Side-chain changes in a minibinder against bacterial TrmO

The surface covered by this binder combined exposed beta strands, neighbouring loops and a short helical stretch. It offered a hydrophobic patch of phenylalanine, proline and methionine, alongside a leucine set among glutamates and amide side chains. The target was the bacterial tRNA (N6-threonylcarbamoyladenosine(37)-N6)-methyltransferase TrmO, and the binder was a helical protein of 94 residues.

Target sequence: MKFILKPIGIIHTSLTDKHNSPIQSSRSDIAGTIEVFPQYMEGLDGIEAFSHIYLLYRFHQVDQEVALKVKPFLDDQEHGVFATRYPNRPNPLGFSVVQLTGRQANLLEFKGADMLDGTPLLDIKPYIPEFDVFSVSKSGWFTNRKMP

Starting binder sequence: SEEREIEAEYRRELRREARRFGRRQAKRKGYTRKQLMAVLAFFNMLRRHPKGSPPAEMHYEYVSKFLTPEQLEEIERDFQRFKRRFEREFRRRQ

This is the structural model for those sequences.
Amino acid sequence: MKFILKPIGIIHTSLTDKHNSPIQSSRSDIAGTIEVFPQYMEGLDGIEAFSHIYLLYRFHQVDQEVALKVKPFLDDQEHGVFATRYPNRPNPLGFSVVQLTGRQANLLEFKGADMLDGTPLLDIKPYIPEFDVFSVSKSGWFTNRKMP
Amino acid sequence: SEEREIEAEYRRELRREARRFGRRQAKRKGYTRKQLMAVLAFFNMLRRHPKGSPPAEMHYEYVSKFLTPEQLEEIERDFQRFKRRFEREFRRRQ
């Protein structure tokens, strides 16, 4: 079985080098813009009522070779790639929660950029804490992660 | 660097002034809200994409649902004139 995801837009940030990118959107106040292709613009109706949104996107500068075991940036041990957020994975999808700060037609303004300039956008969803936030008892390797 | 900061300022100011320009044109011409949104998306394209590119063709196809060919030609000419004035004024302040 084969299916194709198509971009719905392009994410623009000041980040051009992955070595200088923030680790996570929650640790970033870098501004960015999202150019939603105009045929999808009606899908943005109502989006401005949310202060925070998910961006689902594709890492577009990822090496095509995939490893199922990786060392995440904050740890020295290998883990299965699905137990990490490492970008070089079978489907190089990323997601970030960002703060929506404005809109001009098909252009959204946001803060919290942690992805490279030119990243293809696949989808947008509202961030809804009542659905998305949980207290957890375990956080795997992240509990003992390297801290800067 | 100072160059990157100047370019960021240019893009920010142009975006803001293009929005104001589009709102003024829509008000003057009596455009509906849907026509205004289409025009603003079209201006976003004119700032970002070369003519003939796939993204540009997407925007032309979309905006053509809301404006006649004559309206589209006029607003594109007016925007390019606005953009040239904006560039001259921005450079003068530098």
């Amino acid at each position: 079985m084969k299916f194709i995801l198509k971009p719905i837009g392009i994410i623009h940030t000041s980040l051009t080098d992955k070595h200088n990118s923030p680790i996570q959107s929650s640790r970033s106040d870098i501004a960015g813009t999202i150019e939603v292709f105009p045929q999808y613009m009606e899908g943005l109706d109502g989006i401005e009522a949310f202060s925070h949104i998910y961006l689902l996107y594709r890492f577009h500068q990822v090496d095509q070779e995939v490893a199922l075991k990786v060392k995440p940036f904050l740890d020295d041990q290998e883990h299965g790639v699905f137990a990490t957020r490492y970008p070089n994975r079978p489907n190089p999808l990323g997601f970030s929660v960002v703060q929506l700060t404005g809109r001009q037609a098909n252009l959204l303004e946001f803060k919290g950029a942690d992805m490279l300039d030119g990243t293809p956008l696949l989808d947008i969803k509202p961030y809804i804490p009542e659905f998305d936030v949980f207290s957890v008892s375990k956080s795997g390797w992240f509990t003992n992660r390297k801290m800067p | 660097s100072e160059e990157r900061e100047i370019e960021a300022e240019y893009r920010r100011e142009l975006r803001r002034e293009a929005r104001r320009f589009g709102r003024r044109q829509a008000k003057r011409k009596g455009y509906t809200r849907k026509q205004l949104m289409a025009v603003l998306a079209f201006f976003n394209m004119l700032r970002r994409h070369p003519k003939g590119s796939p993204p540009a063709e997407m925007h032309y196809e979309y905006v053509s649902k809301f404006l006649t060919p004559e309206q589209l030609e006029e607003i594109e000419r007016d925007f390019q004139r606005f953009k040239r004035r904006f560039e001259r004024e921005f450079r003068r302040r530098q």

Every structure and every effect on binding described here was computed, not measured. Each variant was compared with its parent, the best design up to that point.

At the start, the binder's first helix placed Arg15 and Arg19 against the target's strands. Its second helix supplied Met37, Ala41, Asn44 and Arg48, a loop carried His49, and its third helix laid Met58, His59 and Tyr62 over the hydrophobic patch.

The first variant, Arg15Tyr + Arg48Lys, was predicted to be harmful. In the parent, Arg15 lay against target Leu107 and formed a salt bridge with Glu109, while the binder's Arg48 hydrogen-bonded to target His12 and Thr33. Tyrosine lacks the positive charge, and lysine offers fewer hydrogen bonds than arginine. Either change may have mattered, but the variant could not be placed reliably on the target.

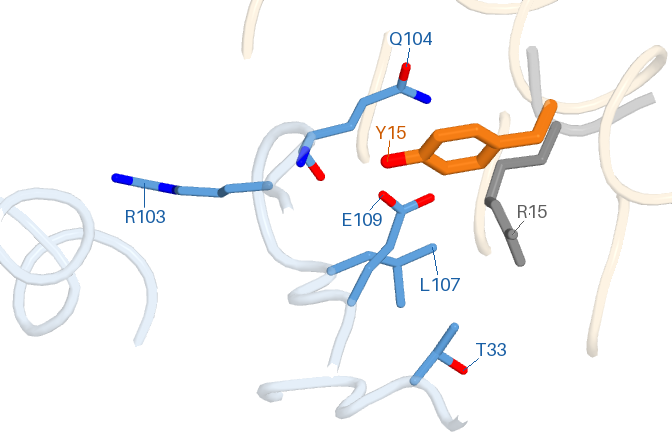
Arg15Tyr is shown with the old side chain in gray, the new one in orange, and target residues including Leu107 and Glu109 in blue. In every panel, a dashed line is a polar contact in that particular model; some don't hold up in repeat predictions, and the text doesn't count them.

Tyr62Leu was expected to reduce affinity. The tyrosine had rested on target Pro38, Gln39 and Met41, and no dependable complex emerged with leucine. Because leucine is also hydrophobic, the result suggested that the site needed the reach or flat face of the ring.

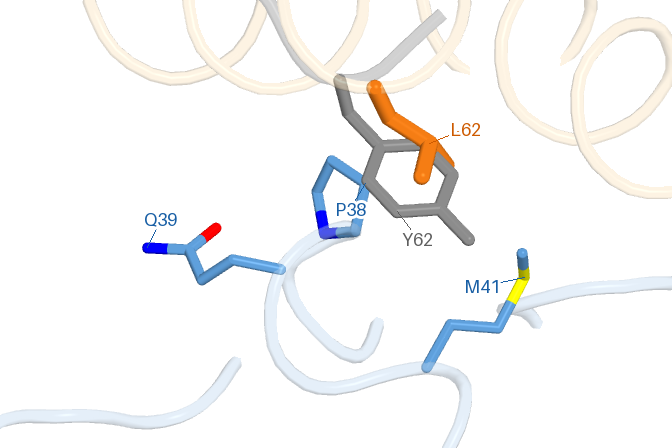
Tyr62Leu is shown beside target Pro38, Gln39 and Met41.

For Tyr62Thr, the predicted effect was negative, and the binding geometry was again uncertain. Threonine kept a hydroxyl group, but its short, branched side chain probably could not span the target surface from Pro38 to Met41.

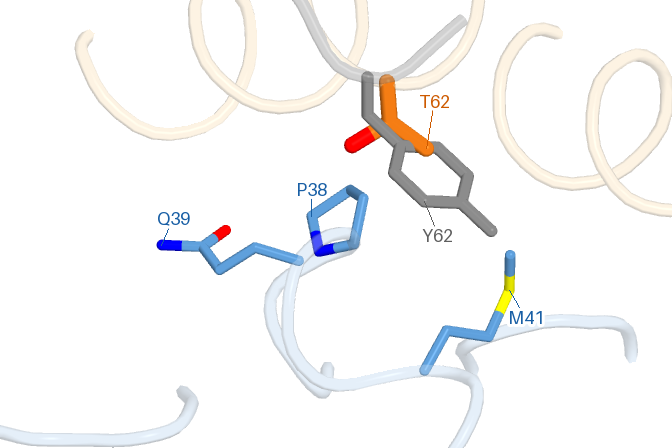
Tyr62Thr is shown with target Pro38, Gln39 and Met41.

Arg19Val was predicted to be harmless, though it brought no gain and was not kept. Valine touched target Gln104 just as arginine had, so this first-helix position seemed to need neither length nor charge.

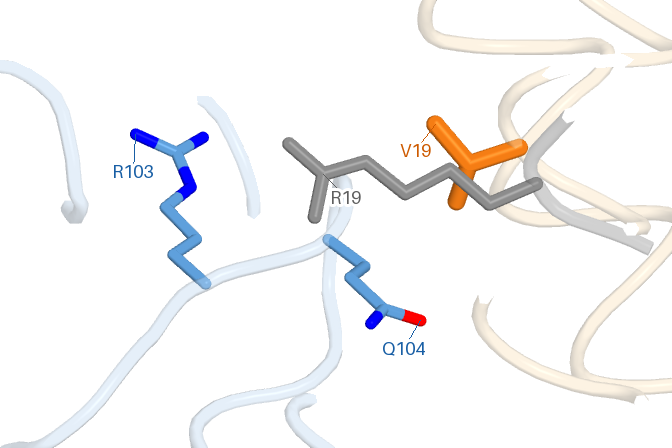
Arg19Val is shown near target Arg103 and Gln104.

Arg15Asn + His59Lys had a negative predicted effect. It removed both the charge that had paired with target Glu109 and the ring that had leaned on target Pro38. Without a trustworthy model of the complex, the cost could not be assigned to either mutation.

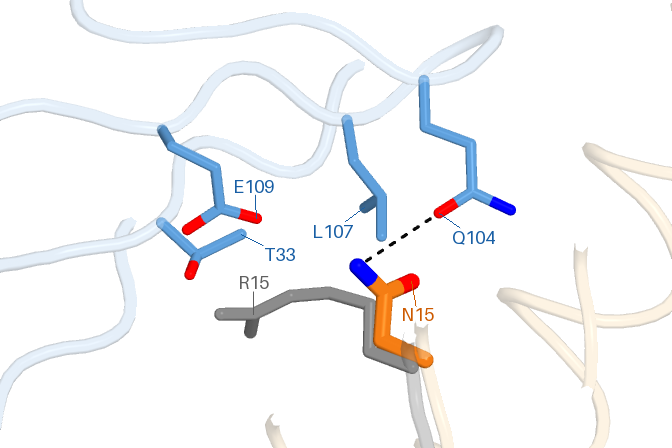
Arg15Asn is shown with target Gln104, Leu107 and Glu109.

Arg15Asn + Arg19Ala was expected to enhance affinity and became the parent. Asn15 replaced the salt bridge to target Glu109 with a hydrogen bond and no longer reached Leu107, while the binder's Ala19 still touched target Gln104. Elsewhere, binder Leu40 met target Ala105, and binder Arg48 lost its hydrogen bond to target Thr33. These contacts did not clearly explain the gain. Asn15 was evidently acceptable beside Ala19, which cast some suspicion on His59Lys in the preceding variant.

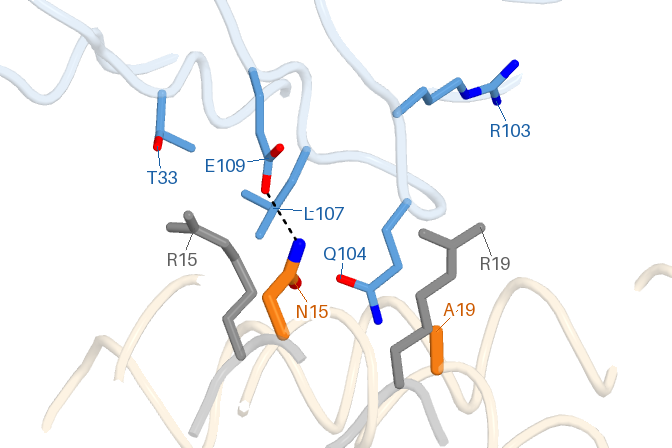
Arg15Asn + Arg19Ala is shown with target Gln104, Leu107 and Glu109.

Asn44Gln + Met58Val was predicted to be very harmful. In the parent, Asn44 hydrogen-bonded to target Gln104, including its backbone, and to Asn106, while the binder's Met58 covered target Phe37. No reliable arrangement was found for the variant. A longer amide could have misaligned the hydrogen bonds, and valine, shorter than methionine and less suited to a helix, could have fallen short of the phenyl ring.

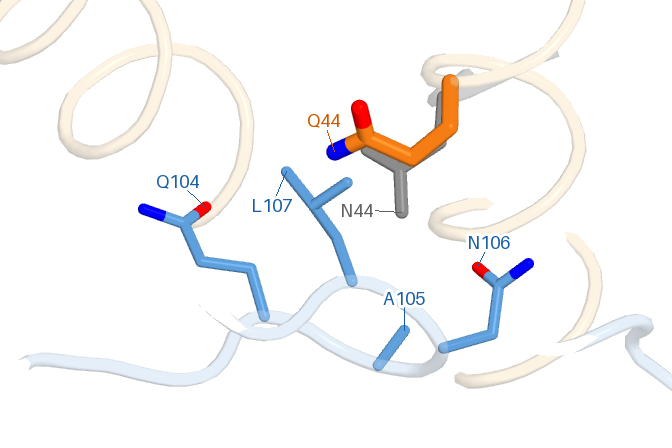
Asn44Gln is shown among target Gln104, Ala105, Asn106 and Leu107.

Tyr62Leu, now made in the parent carrying Asn15 and Ala19, was expected to reduce affinity sharply. Once more, removing the ring from target Pro38, Gln39 and Met41 left the binder without a well-defined position. The changes in the first helix had not made the tyrosine dispensable.

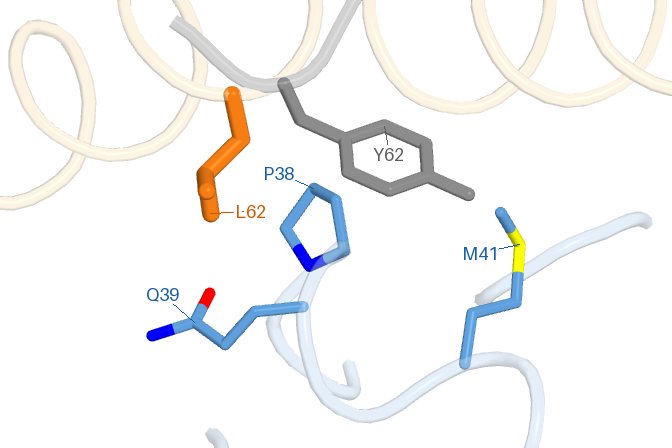
Tyr62Leu is shown against target Pro38, Gln39 and Met41.

The predicted effect of Asn44Gln + Arg48Phe was neutral, and the parent was retained. Gln44 stayed against target Leu107 but lost the asparagine's hydrogen bonds, while Phe48 touched target His12 and Leu107 as arginine had. Perhaps those bonds were expendable, which would implicate Met58Val in the earlier pair. Alternatively, a hydrophobic residue at binder position 48 may have offset their loss.

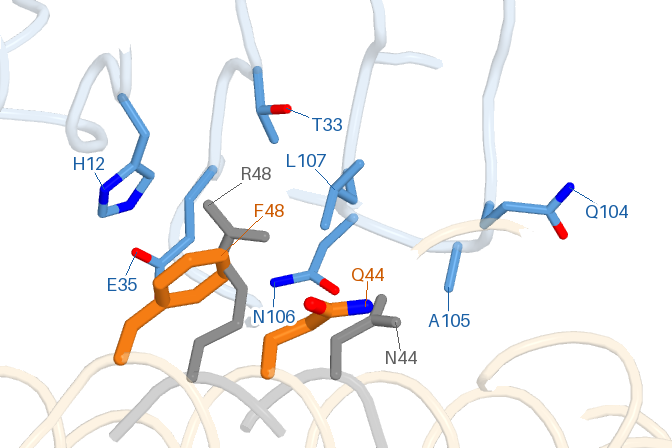
Asn44Gln + Arg48Phe is shown with target His12, Gln104, Asn106 and Leu107.

Met37Asp + Leu40His, both in the second helix, was predicted to be harmless but was not carried forward. Asp37 kept the contact with target Met41 and lost that with Ala105. The binder's His40 touched and hydrogen-bonded to target Gln104, whereas leucine had met Ala105, and binder Tyr62 slipped off target Gln39. A new polar contact may have roughly balanced the lost packing.

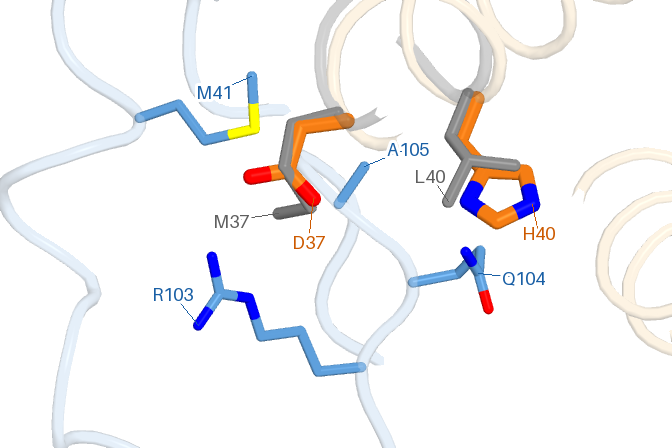
Met37Asp + Leu40His is shown with target Met41, Gln104 and Ala105.

Arg48Leu + Tyr62Leu was expected to reduce affinity. Arg48 had lain against target His12 and Leu107, and Tyr62 against the target's helical stretch, but the contacts of the two leucines could not be established. The setback was milder than for Tyr62Leu alone in the same parent, hinting at partial compensation.

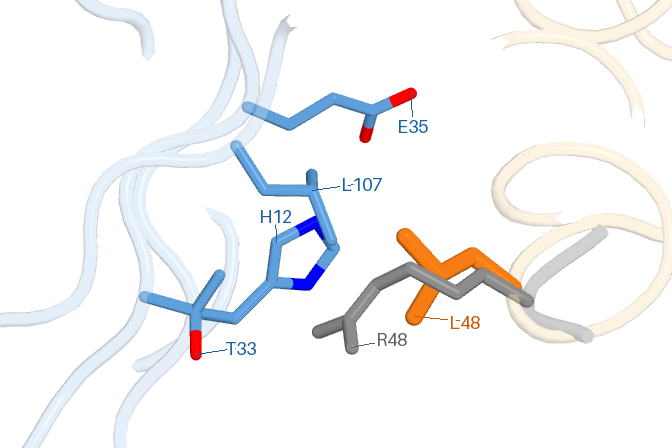
Arg48Leu is shown near target His12, Thr33, Glu35 and Leu107.

Arg48Leu alone was predicted to be very helpful and gave the next parent. Leucine settled against target Glu35 instead of His12 and Leu107. Binder Arg23 gained a hydrogen bond to target Gln104, and binder Tyr62 lost its contact with target Gln39. A compact, helix-favoring side chain may have fitted against the glutamate's methylene groups better than a long, flexible one. In the preceding pair, the loss of the tyrosine had masked this benefit.

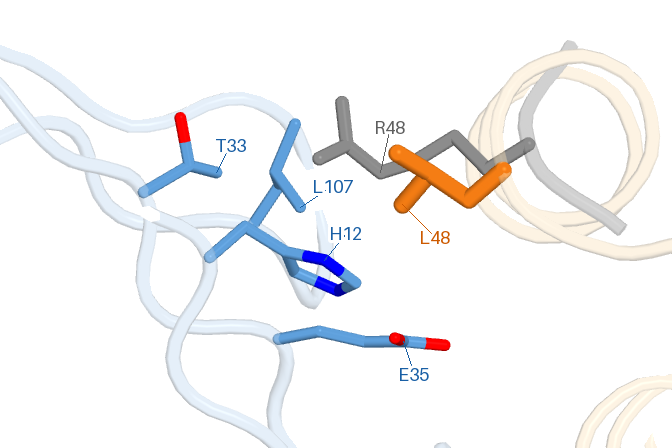
Arg48Leu is shown with target His12, Thr33, Glu35 and Leu107.

For Arg23Phe + Tyr62Arg, the predicted effect was strongly negative, and no credible complex was obtained. Phenylalanine could not supply the hydrogen bond from binder Arg23 to target Gln104, and arginine put a flexible, charged chain where a ring had covered target Pro38 and Met41. This agreed with the other tyrosine replacements, although the two mutations were not separated.

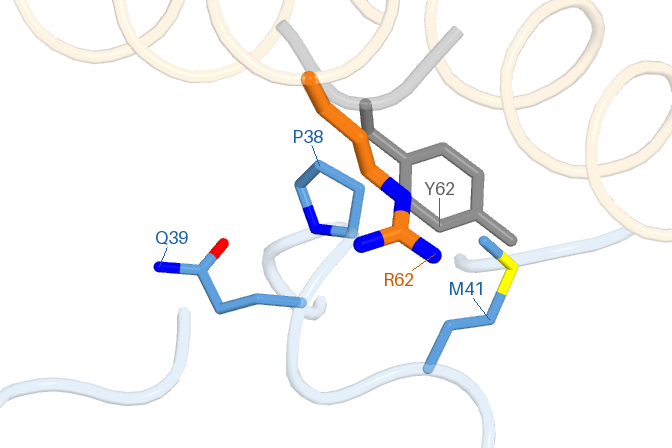
Tyr62Arg is shown beside target Pro38, Gln39 and Met41.

His49Tyr + Met58Trp was expected to reduce affinity greatly. From the binder's loop, His49 had touched and hydrogen-bonded to target Glu35, and from its third helix Met58 had met target Phe37. Both replacements were bulkier and may have crowded the interface, but the variant's placement was too uncertain to show this.

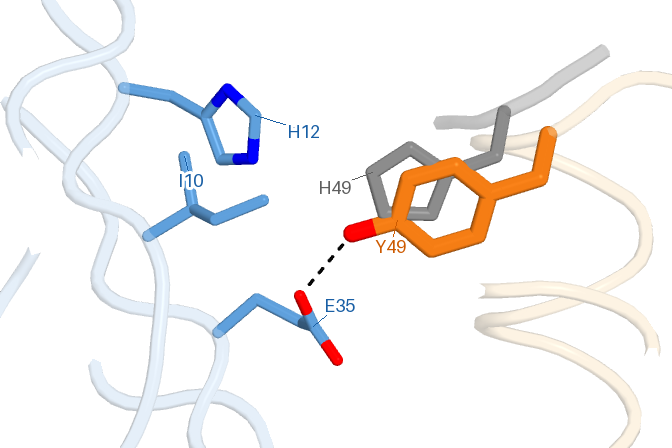
His49Tyr is shown with target Ile10, His12 and Glu35.

Asn15Arg + Pro55Val was predicted to be helpful, and both mutations were kept. Arg15 restored the salt bridge with target Glu109. In the third helix, Pro55 had only grazed target Ile10, whereas Val55 sat against target Phe37. Binder Ala41 regained contact with target Met41 and Asn106, and binder Asn44 added a hydrogen bond to target Gln104, while the bonds from binder Arg23 and His59 to target Gln104 and Asn106, respectively, were lost. Charge pairing, added hydrophobic contact or both could have produced the gain.

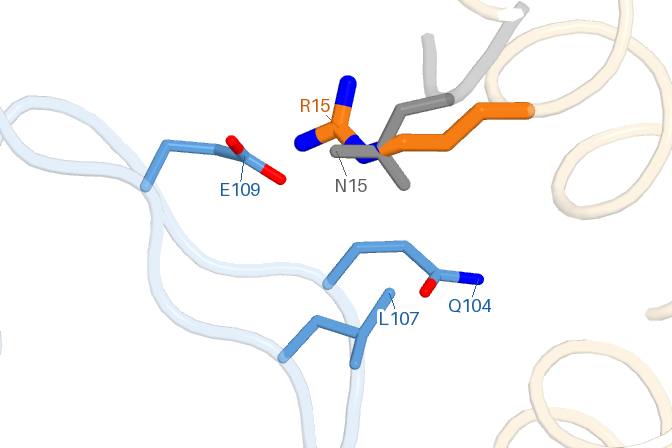
Asn15Arg is shown with target Gln104, Leu107 and Glu109.

Val55Trp had a strongly negative predicted effect. Tryptophan kept the contact with target Phe37 and added Ile10, and binder Met58 reached target Gln39, but binder Ala41 parted from target Met41 and Asn106. The large ring may have shifted the second helix, so that wider local contact came at the expense of the overall fit.

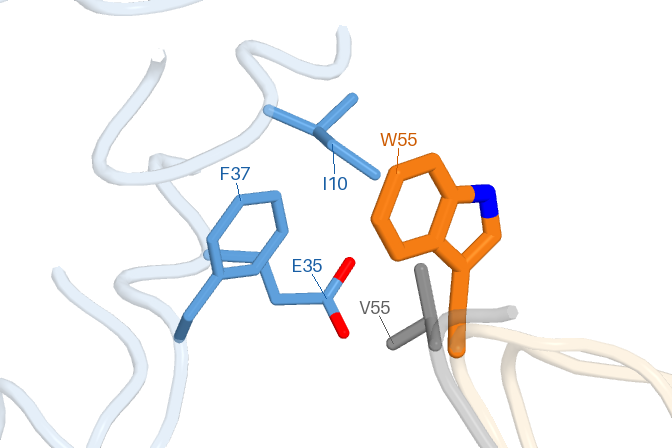
Val55Trp is shown with target Ile10, Glu35 and Phe37.

The best design overall therefore carried Arg19Ala + Arg48Leu + Pro55Val, with position 15 returned to arginine. It was predicted to bind far better than the start, and its interface was modelled with confidence.

Final binder sequence: SEEREIEAEYRRELRREAARFGRRQAKRKGYTRKQLMAVLAFFNMLRLHPKGSPVAEMHYEYVSKFLTPEQLEEIERDFQRFKRRFEREFRRRQ

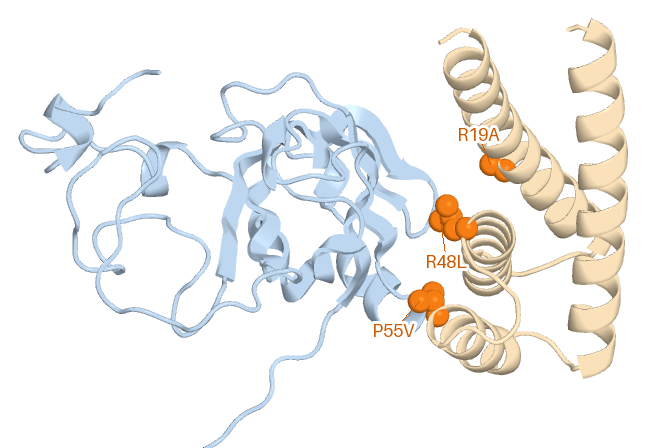
The whole final complex is shown with the target in pale blue, the binder in pale orange, and the side chains that differ from the start as orange spheres.

Taken together, the predictions favored a binder that covered target Phe37, Pro38 and Met41 with its own Val55, Met58, His59 and Tyr62. The evidence was firmest for the tyrosine, since every variant lacking it fared worse. Along the strands, they favored a small residue at binder position 19 and a partner for target Glu109 at binder position 15, either arginine or, alongside Ala19, asparagine. Leucine at binder position 48 gave the clearest gain from a single mutation, although it was not among the final design's main contacts, so removing the arginine may have been part of the benefit. Binder Asn44 and His49 supplied hydrogen bonds to target Gln104, Asn106 and Glu35, but neither was tested alone. The predictions argued against giving up the ring at binder position 62, against tryptophan at position 55 and, less certainly because the mutations came in pairs, against replacing the binder's His49, Met58 or His59.